Designing a nanobody against a DUF1844 protein

The surface that the nanobody covers is mostly helical, a mixture of hydrophobic and polar side chains bordered by loops. It belongs to a DUF1844 domain-containing protein from a Candidatus Bathyarchaeota archaeon. None of these binders has been made or assayed, so all structures and binding effects are predictions.

Target sequence: MSDPSGQPVELLQLDIEEILQFFISVTSTKSVLYLGANLTADQEPNKDLEKARISIDTTRMLVETLKPLISKEEAKQLNEVVSNLQLAYVKEAD

Starting nanobody: QVQLQESGGGLVQAGGSLRLSCAASGSSSIFRLAGWYRQAPGKQREFVAISIGFITNYAGSVKGRFTISRDNAKNTVYLQMNSLEPEDTAVYYCNVLATIKLYWGQGTQVTVSA

This is the structural model for those sequences.
Amino acid sequence: MSDPSGQPVELLQLDIEEILQFFISVTSTKSVLYLGANLTADQEPNKDLEKARISIDTTRMLVETLKPLISKEEAKQLNEVVSNLQLAYVKEAD
Amino acid sequence: QVQLQESGGGLVQAGGSLRLSCAASGSSSIFRLAGWYRQAPGKQREFVAISIGFITNYAGSVKGRFTISRDNAKNTVYLQMNSLEPEDTAVYYCNVLATIKLYWGQGTQVTVSA
């Protein structure tokens, strides 16, 4: 059931570019959390390197799919997110 | 490096409204996550609102009264607070996820008098 303006939007009403941006936002956030960050400063991280690898790989594939549909500046920023996640993963994995 | 500065806090009577702003500097405009948290005296910092992409979510105690929004062109995150109650009195903090690092603001005081 729809909520007032500013509430969650049904995914089927969005164009594919918006859907990809949303998924990238979610999977990149999950990647950061699985690498050990937390949203509350005093909580223990929920670190899980196996799930971090999965979410980072998923983010990378989503970014590759989106890149032809966005500007070069946006593509560069998303590439930097993926590269930084991969580097952070390697650092945490050993 | 991202620096966050909250503003818009202050003293307001119960039933009133405030709009908090969280201005980010030193970064590009892409934030994958933005959030608001608050800490009342003697309590731990608690979740208030979060925005991930176009999805928003709220703590049950503020749902329907508070609205998180953002203006990516201005690198600013907002919290519109309506129907304020004395129990909303706290220091309010914003955070953002820029690239892969979570940044926190220094906080702004909100005081709601009966």

Residues are numbered sequentially along each chain, not by an antibody scheme. Mutations are always in the binder, and each variant is built from and compared with the incumbent, the best design so far. The first incumbent is the starting nanobody, which cannot be placed reliably on the target.

1. T99N, in CDR3, leaves computed binding essentially unchanged. With either small polar residue the binding position is uncertain, so there are no contacts to compare. The starting design remains the incumbent.

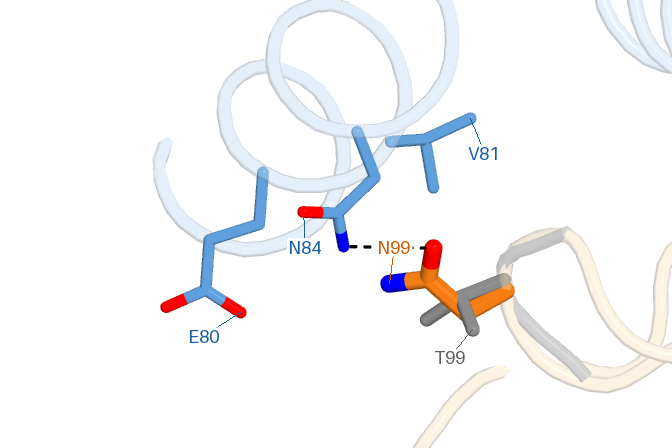
T99N near target E80, V81 and N84, with the old side chain gray, the new one orange and target residues blue, as in all the close-ups. These views use one predicted model apiece and draw its polar contacts as dashes; a bond that most other predictions lack is treated as absent in the text.

2. I55V/T99N is predicted to strengthen binding and becomes the incumbent. A defined complex appears, with V55 in CDR2 against target M1 and F22, and N99 touching target V81 and hydrogen bonding to N84. Since T99N alone made no difference, shortening residue 55 matters here, although it may need N99 as a partner.

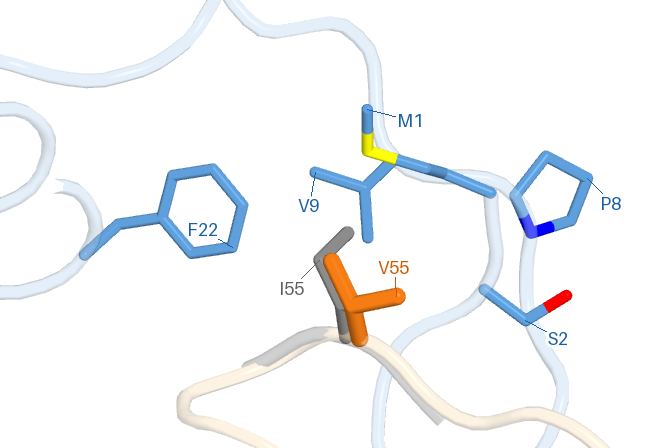
I55V with target M1, S2, P8, V9 and F22.

3. L33Y/G53S/I100Y is computed to be strongly unfavorable. In the incumbent, L33 in CDR1 meets target T29 and L39, G53 grazes S25, and I100 lies against V32, N84 and L85. All three replacements add bulk and a hydroxyl group, and the variant has no dependable placement. Any of them could be responsible.

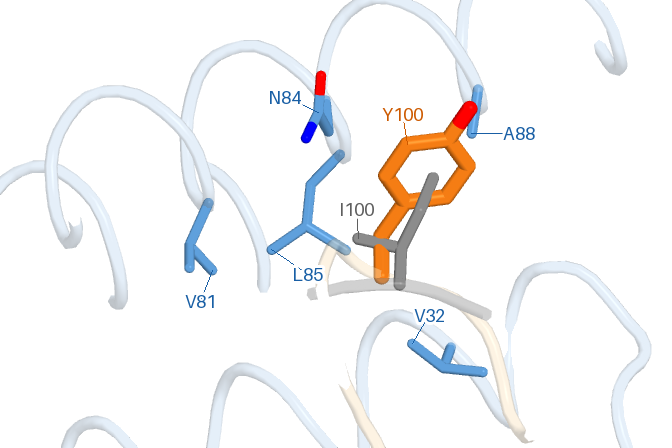
I100Y with target V32, V81, N84, L85 and A88.

4. With I52K/I100S/L102H, computed binding goes down and the complex becomes uncertain. The mutations remove aliphatic side chains from target S25 and V26 (binder I52), V32, N84 and L85 (I100), and L39 (L102). Charged or polar replacements probably cover these largely nonpolar spots poorly.

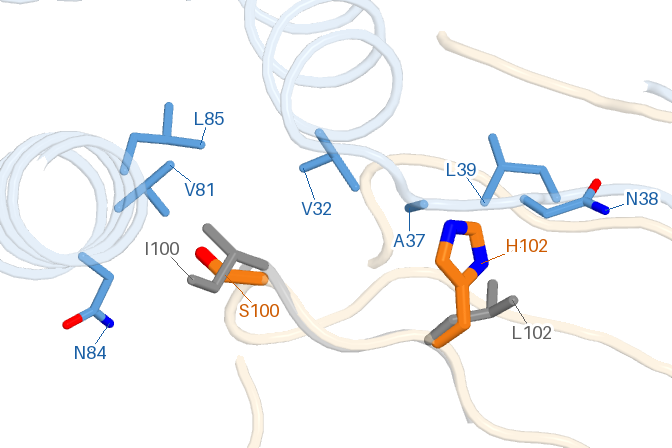
I100S/L102H overlaid on the earlier pose, near target V32, L39, N84 and L85.

5. T56K/L102M is computed to be about neutral, and the incumbent stays. T56 hydrogen bonds to the backbone of target S2 and D3 and touches P4, whereas K56 only brushes D3. M102 keeps leucine's contact with target L39. Unless the two effects cancel, the hold on the target's N-terminus contributes little.

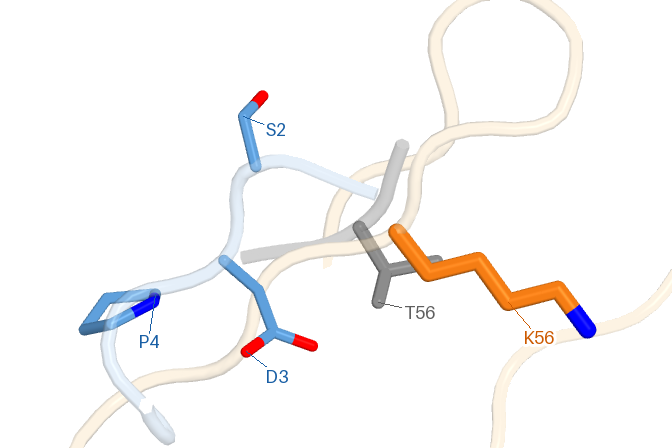
T56K with target S2, D3 and P4.

6. G53N/T56Q/L102Y is predicted to weaken binding sharply, leaving no trustworthy complex. Asparagine adds a polar group where glycine grazed target S25, glutamine replaces the threonine at the target's N-terminus, and tyrosine replaces the leucine on L39. Position 56 has already accepted a long side chain, so suspicion falls more on the other two.

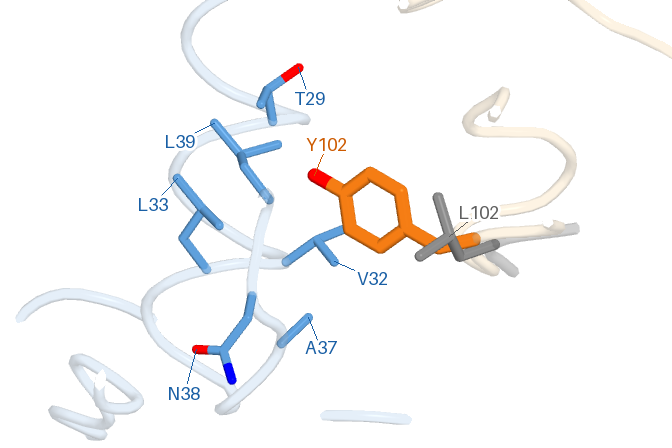
L102Y with target T29, V32, L33, A37, N38 and L39.

7. Computed binding goes up with I52M/G53A/N57D, the new incumbent. M52 keeps isoleucine's contacts with target S25 and V26 and also reaches F22. A53 rests against target Q21 and F22, where glycine only skimmed S25. Residue 57 makes no lasting contact before or after. Nearby, binder F54 gains target Q21, R32 now hydrogen bonds to S25 through its backbone, and T56 leaves P4. Fuller nonpolar coverage of F22 is a plausible explanation, though no single mutation can be credited.

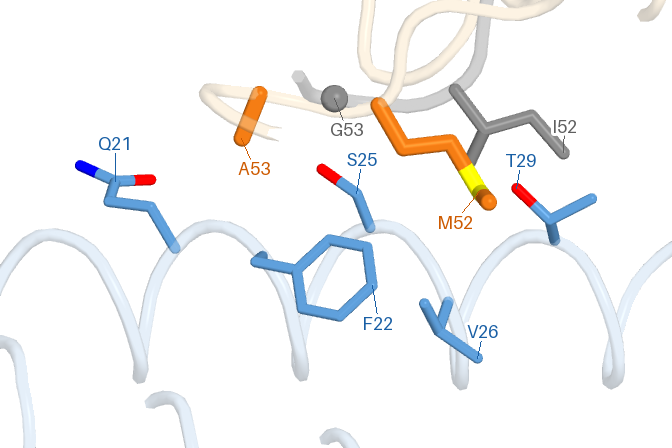
I52M/G53A with target Q21, F22, S25, V26 and T29.

8. T56M/I100W/L102H is computed to be highly unfavorable, and its position on the target is unresolved. T56 has no stable contact left to lose. The likelier causes are the large indole replacing I100 beside target N84 and L85, and the polar histidine replacing L102 on L39.

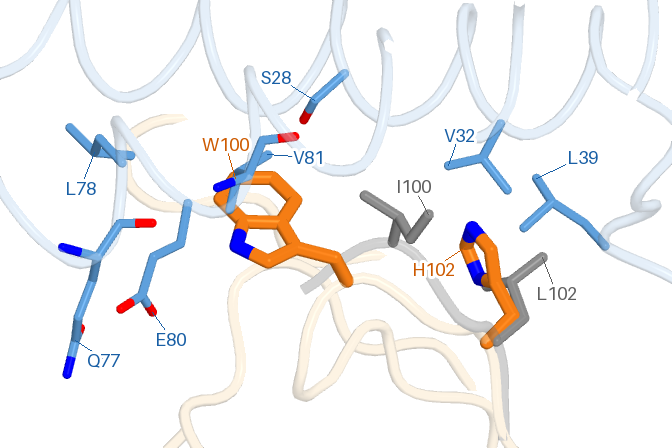
I100W/L102H overlaid on the earlier pose, near target V32, L39, E80 and V81.

9. M52S/I100L lowers computed binding steeply, and the defined complex is lost. Serine is too short to span target F22, S25 and V26 as methionine does. Leucine keeps isoleucine's size but moves its branch point, which may alter the fit against N84 and L85. The two effects cannot be separated.

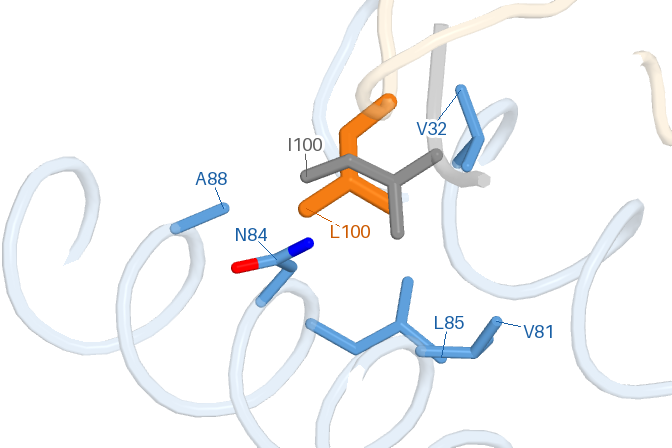
I100L with target V32, V81, N84, L85 and A88.

10. I30V/A53L/L97D is predicted to weaken binding. The nanobody shifts: V30 loses isoleucine's contact with target E74, L53 sits on V81 instead of Q21 and F22, and D97 in CDR3 keeps V32 but loses T29. Binder M52 trades target F22 for T29, and R32 lets go of S25 while F54 picks up I24 and S25. Leucine may be too large for the alanine's place, and aspartate is a poor partner for valine.

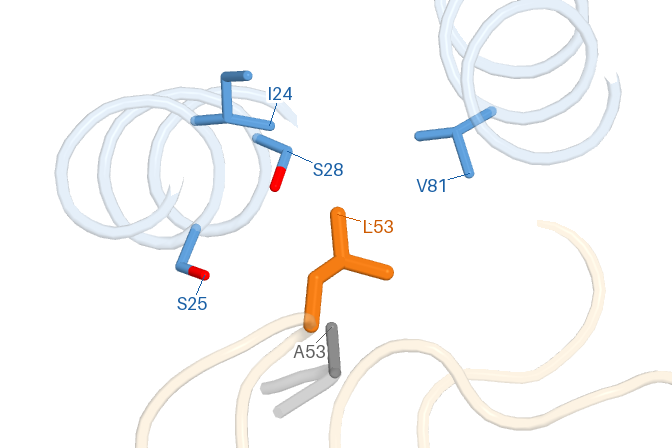
A53L with target I24, S25, S28 and V81, the old binder overlaid on the new pose.

11. R32L is computed to be favorable and takes over as incumbent. Arginine lay against target S25 and L78. Leucine keeps the backbone hydrogen bond to S25 and contacts V81, while binder I30 gains L78. This single mutation suggests that a moderately sized nonpolar side chain suits the spot better than a long, charged one.

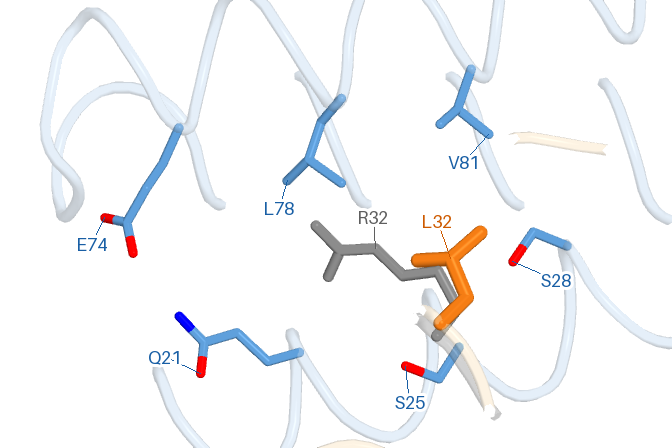
R32L with target Q21, S25, S28, E74, L78 and V81.

12. I100P brings a large drop in computed binding. The incumbent's isoleucine covers target V32, N84 and L85, but with proline the nanobody cannot be placed with confidence. Proline offers less reach and constrains the backbone, so it may both uncover this patch and distort CDR3.

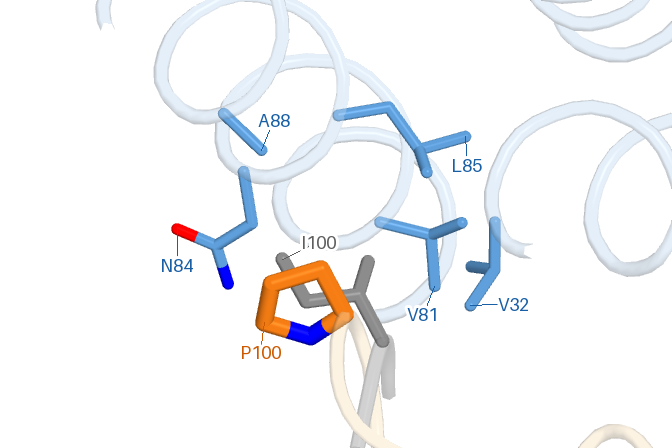
I100P with target V32, V81, N84, L85 and A88.

13. L32I/L97E/L102Y is predicted to weaken binding greatly, with no reliable complex. Isoleucine branches next to the backbone that hydrogen bonds to target S25, and may fit V81 differently. Glutamate brings charge to where L97 met T29 and V32, and tyrosine again replaces the leucine on L39. Each is a possible liability.

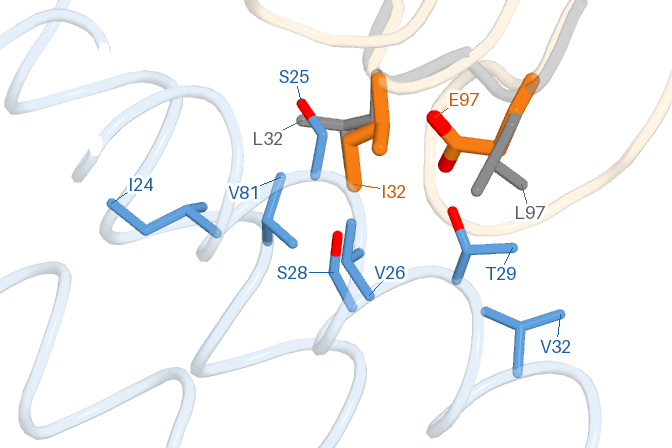
L32I/L97E overlaid on the earlier pose, near target S25, T29, V32 and V81.

14. L33W/F54A/L102I is predicted to strengthen binding and replaces the incumbent. Where L33 simply touched target T29, W33 hydrogen bonds to it and reaches L39. A54 gives up phenylalanine's contact with Q21 but retains L14 and E18, and I102 stays on L39. Binder L32 also gains contact with target S25. An indole offers both a hydrogen bond donor and a broad nonpolar face, which may explain the gain, but its share is not isolated.

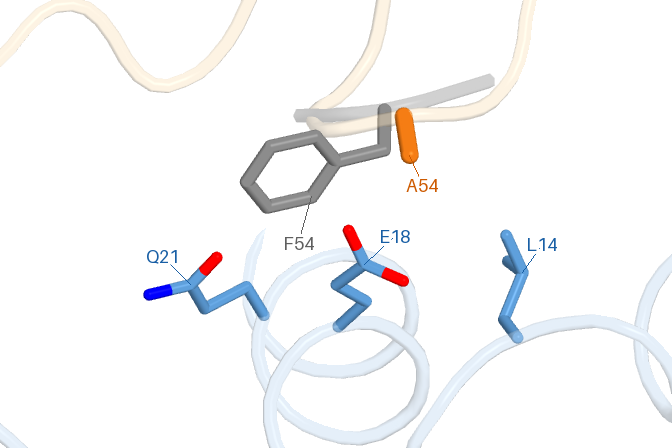
F54A with target L14, E18 and Q21.

15. For M52F/D57N/L97V, computed binding falls a long way and the placement becomes doubtful. A rigid ring replaces the flexible methionine against target F22 and S25, and valine may fall short of T29, which L97 touches. Residue 57 has no steady contact, so the interface does not reveal its role.

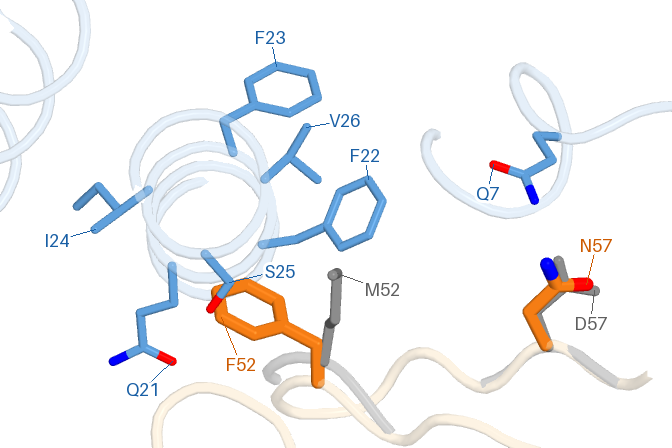
M52F/D57N overlaid on the earlier pose, near target Q21, F22, S25 and V26.

16. S28P/L32F/I102T is computed to be very unfavorable and yields no well-defined complex. Binder S28 only skims target Q77, but proline could reshape CDR1. Phenylalanine may crowd leucine's place between target S25 and V81, and threonine offers L39 less nonpolar surface than isoleucine does.

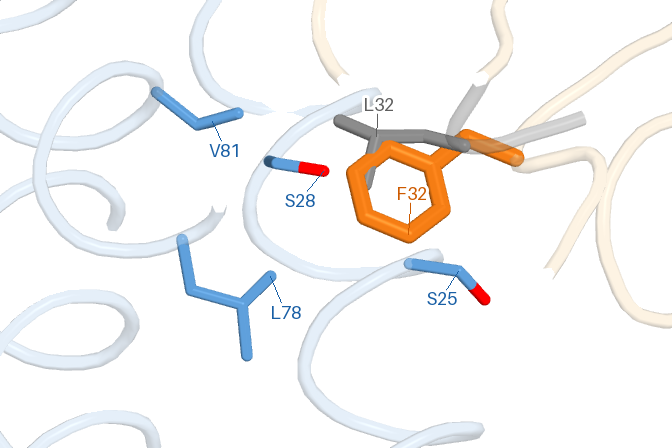
L32F with target S25, S28, L78 and V81.

17. W33L/M52I is predicted to weaken binding substantially. L33 loses tryptophan's hydrogen bond to target T29 and its contact with L39, and now only grazes T29. I52 keeps F22 but exchanges S25 for V26. The nanobody shifts, and A54 loses target E18. Both residues served in earlier incumbents, so this result supports keeping W33 and M52 as a pair without ranking them.

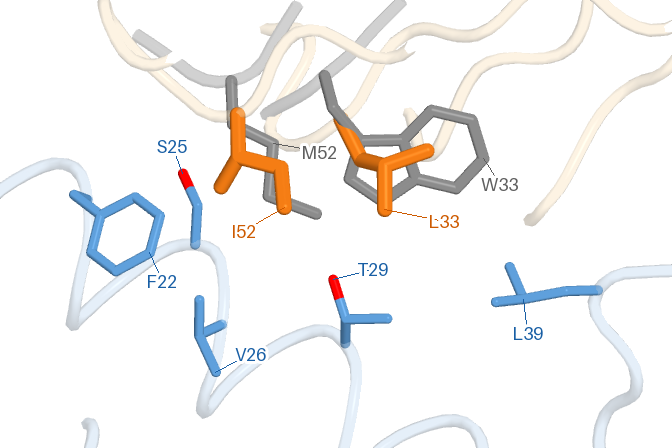
W33L/M52I with target F22, S25, V26, T29 and L39.

The best design overall is variant 14, which carries R32L/L33W/I52M/G53A/F54A/I55V/N57D/T99N/L102I. Its predicted binding is far stronger than that of the start, and its interface is modelled with confidence.

Final nanobody: QVQLQESGGGLVQAGGSLRLSCAASGSSSIFLWAGWYRQAPGKQREFVAISMAAVTDYAGSVKGRFTISRDNAKNTVYLQMNSLEPEDTAVYYCNVLANIKIYWGQGTQVTVSA

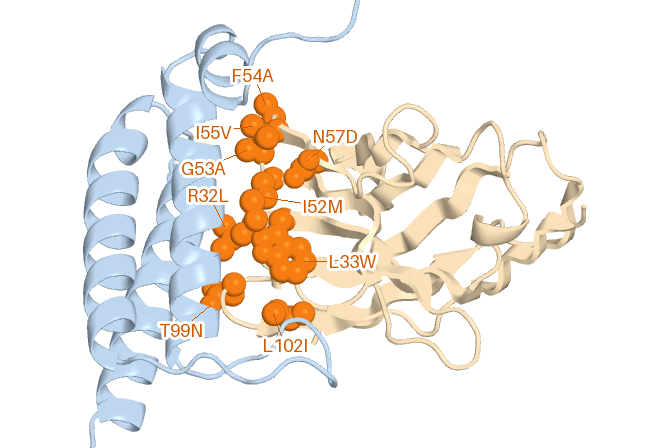
The final complex, with the target pale blue, the binder pale orange and side chains that differ from the start as orange spheres.

For this target, the predictions favor closely fitted nonpolar side chains, supported by hydrogen bonds to target S25, T29 and N84. In CDR1, they favor leucine at 32, against target S25 and V81, and tryptophan at 33, bridging T29 and L39, with I30 on Q77 and L78. In CDR2, flexible M52 and compact A53 and V55 gather around target F22, while alanine suffices at 54 beside L14 and E18. In CDR3, L97 covers target T29, N99 hydrogen bonds to N84, I100 lies on N84 and L85, and position 102 takes isoleucine, leucine or methionine against L39. Framework residues complete the interface, with Y37 and W104 on target T40 and Q44 on D42.

The predictions argue against replacing I100, most directly with proline. They also disfavor charged, very short or aromatic residues at 52, anything larger than alanine at 53, acidic or shorter residues at 97, polar or aromatic residues at 102, and isoleucine or phenylalanine at 32. Most of these cautions come from combined mutations, so they are less certain than the single-mutation results for R32L and I100P.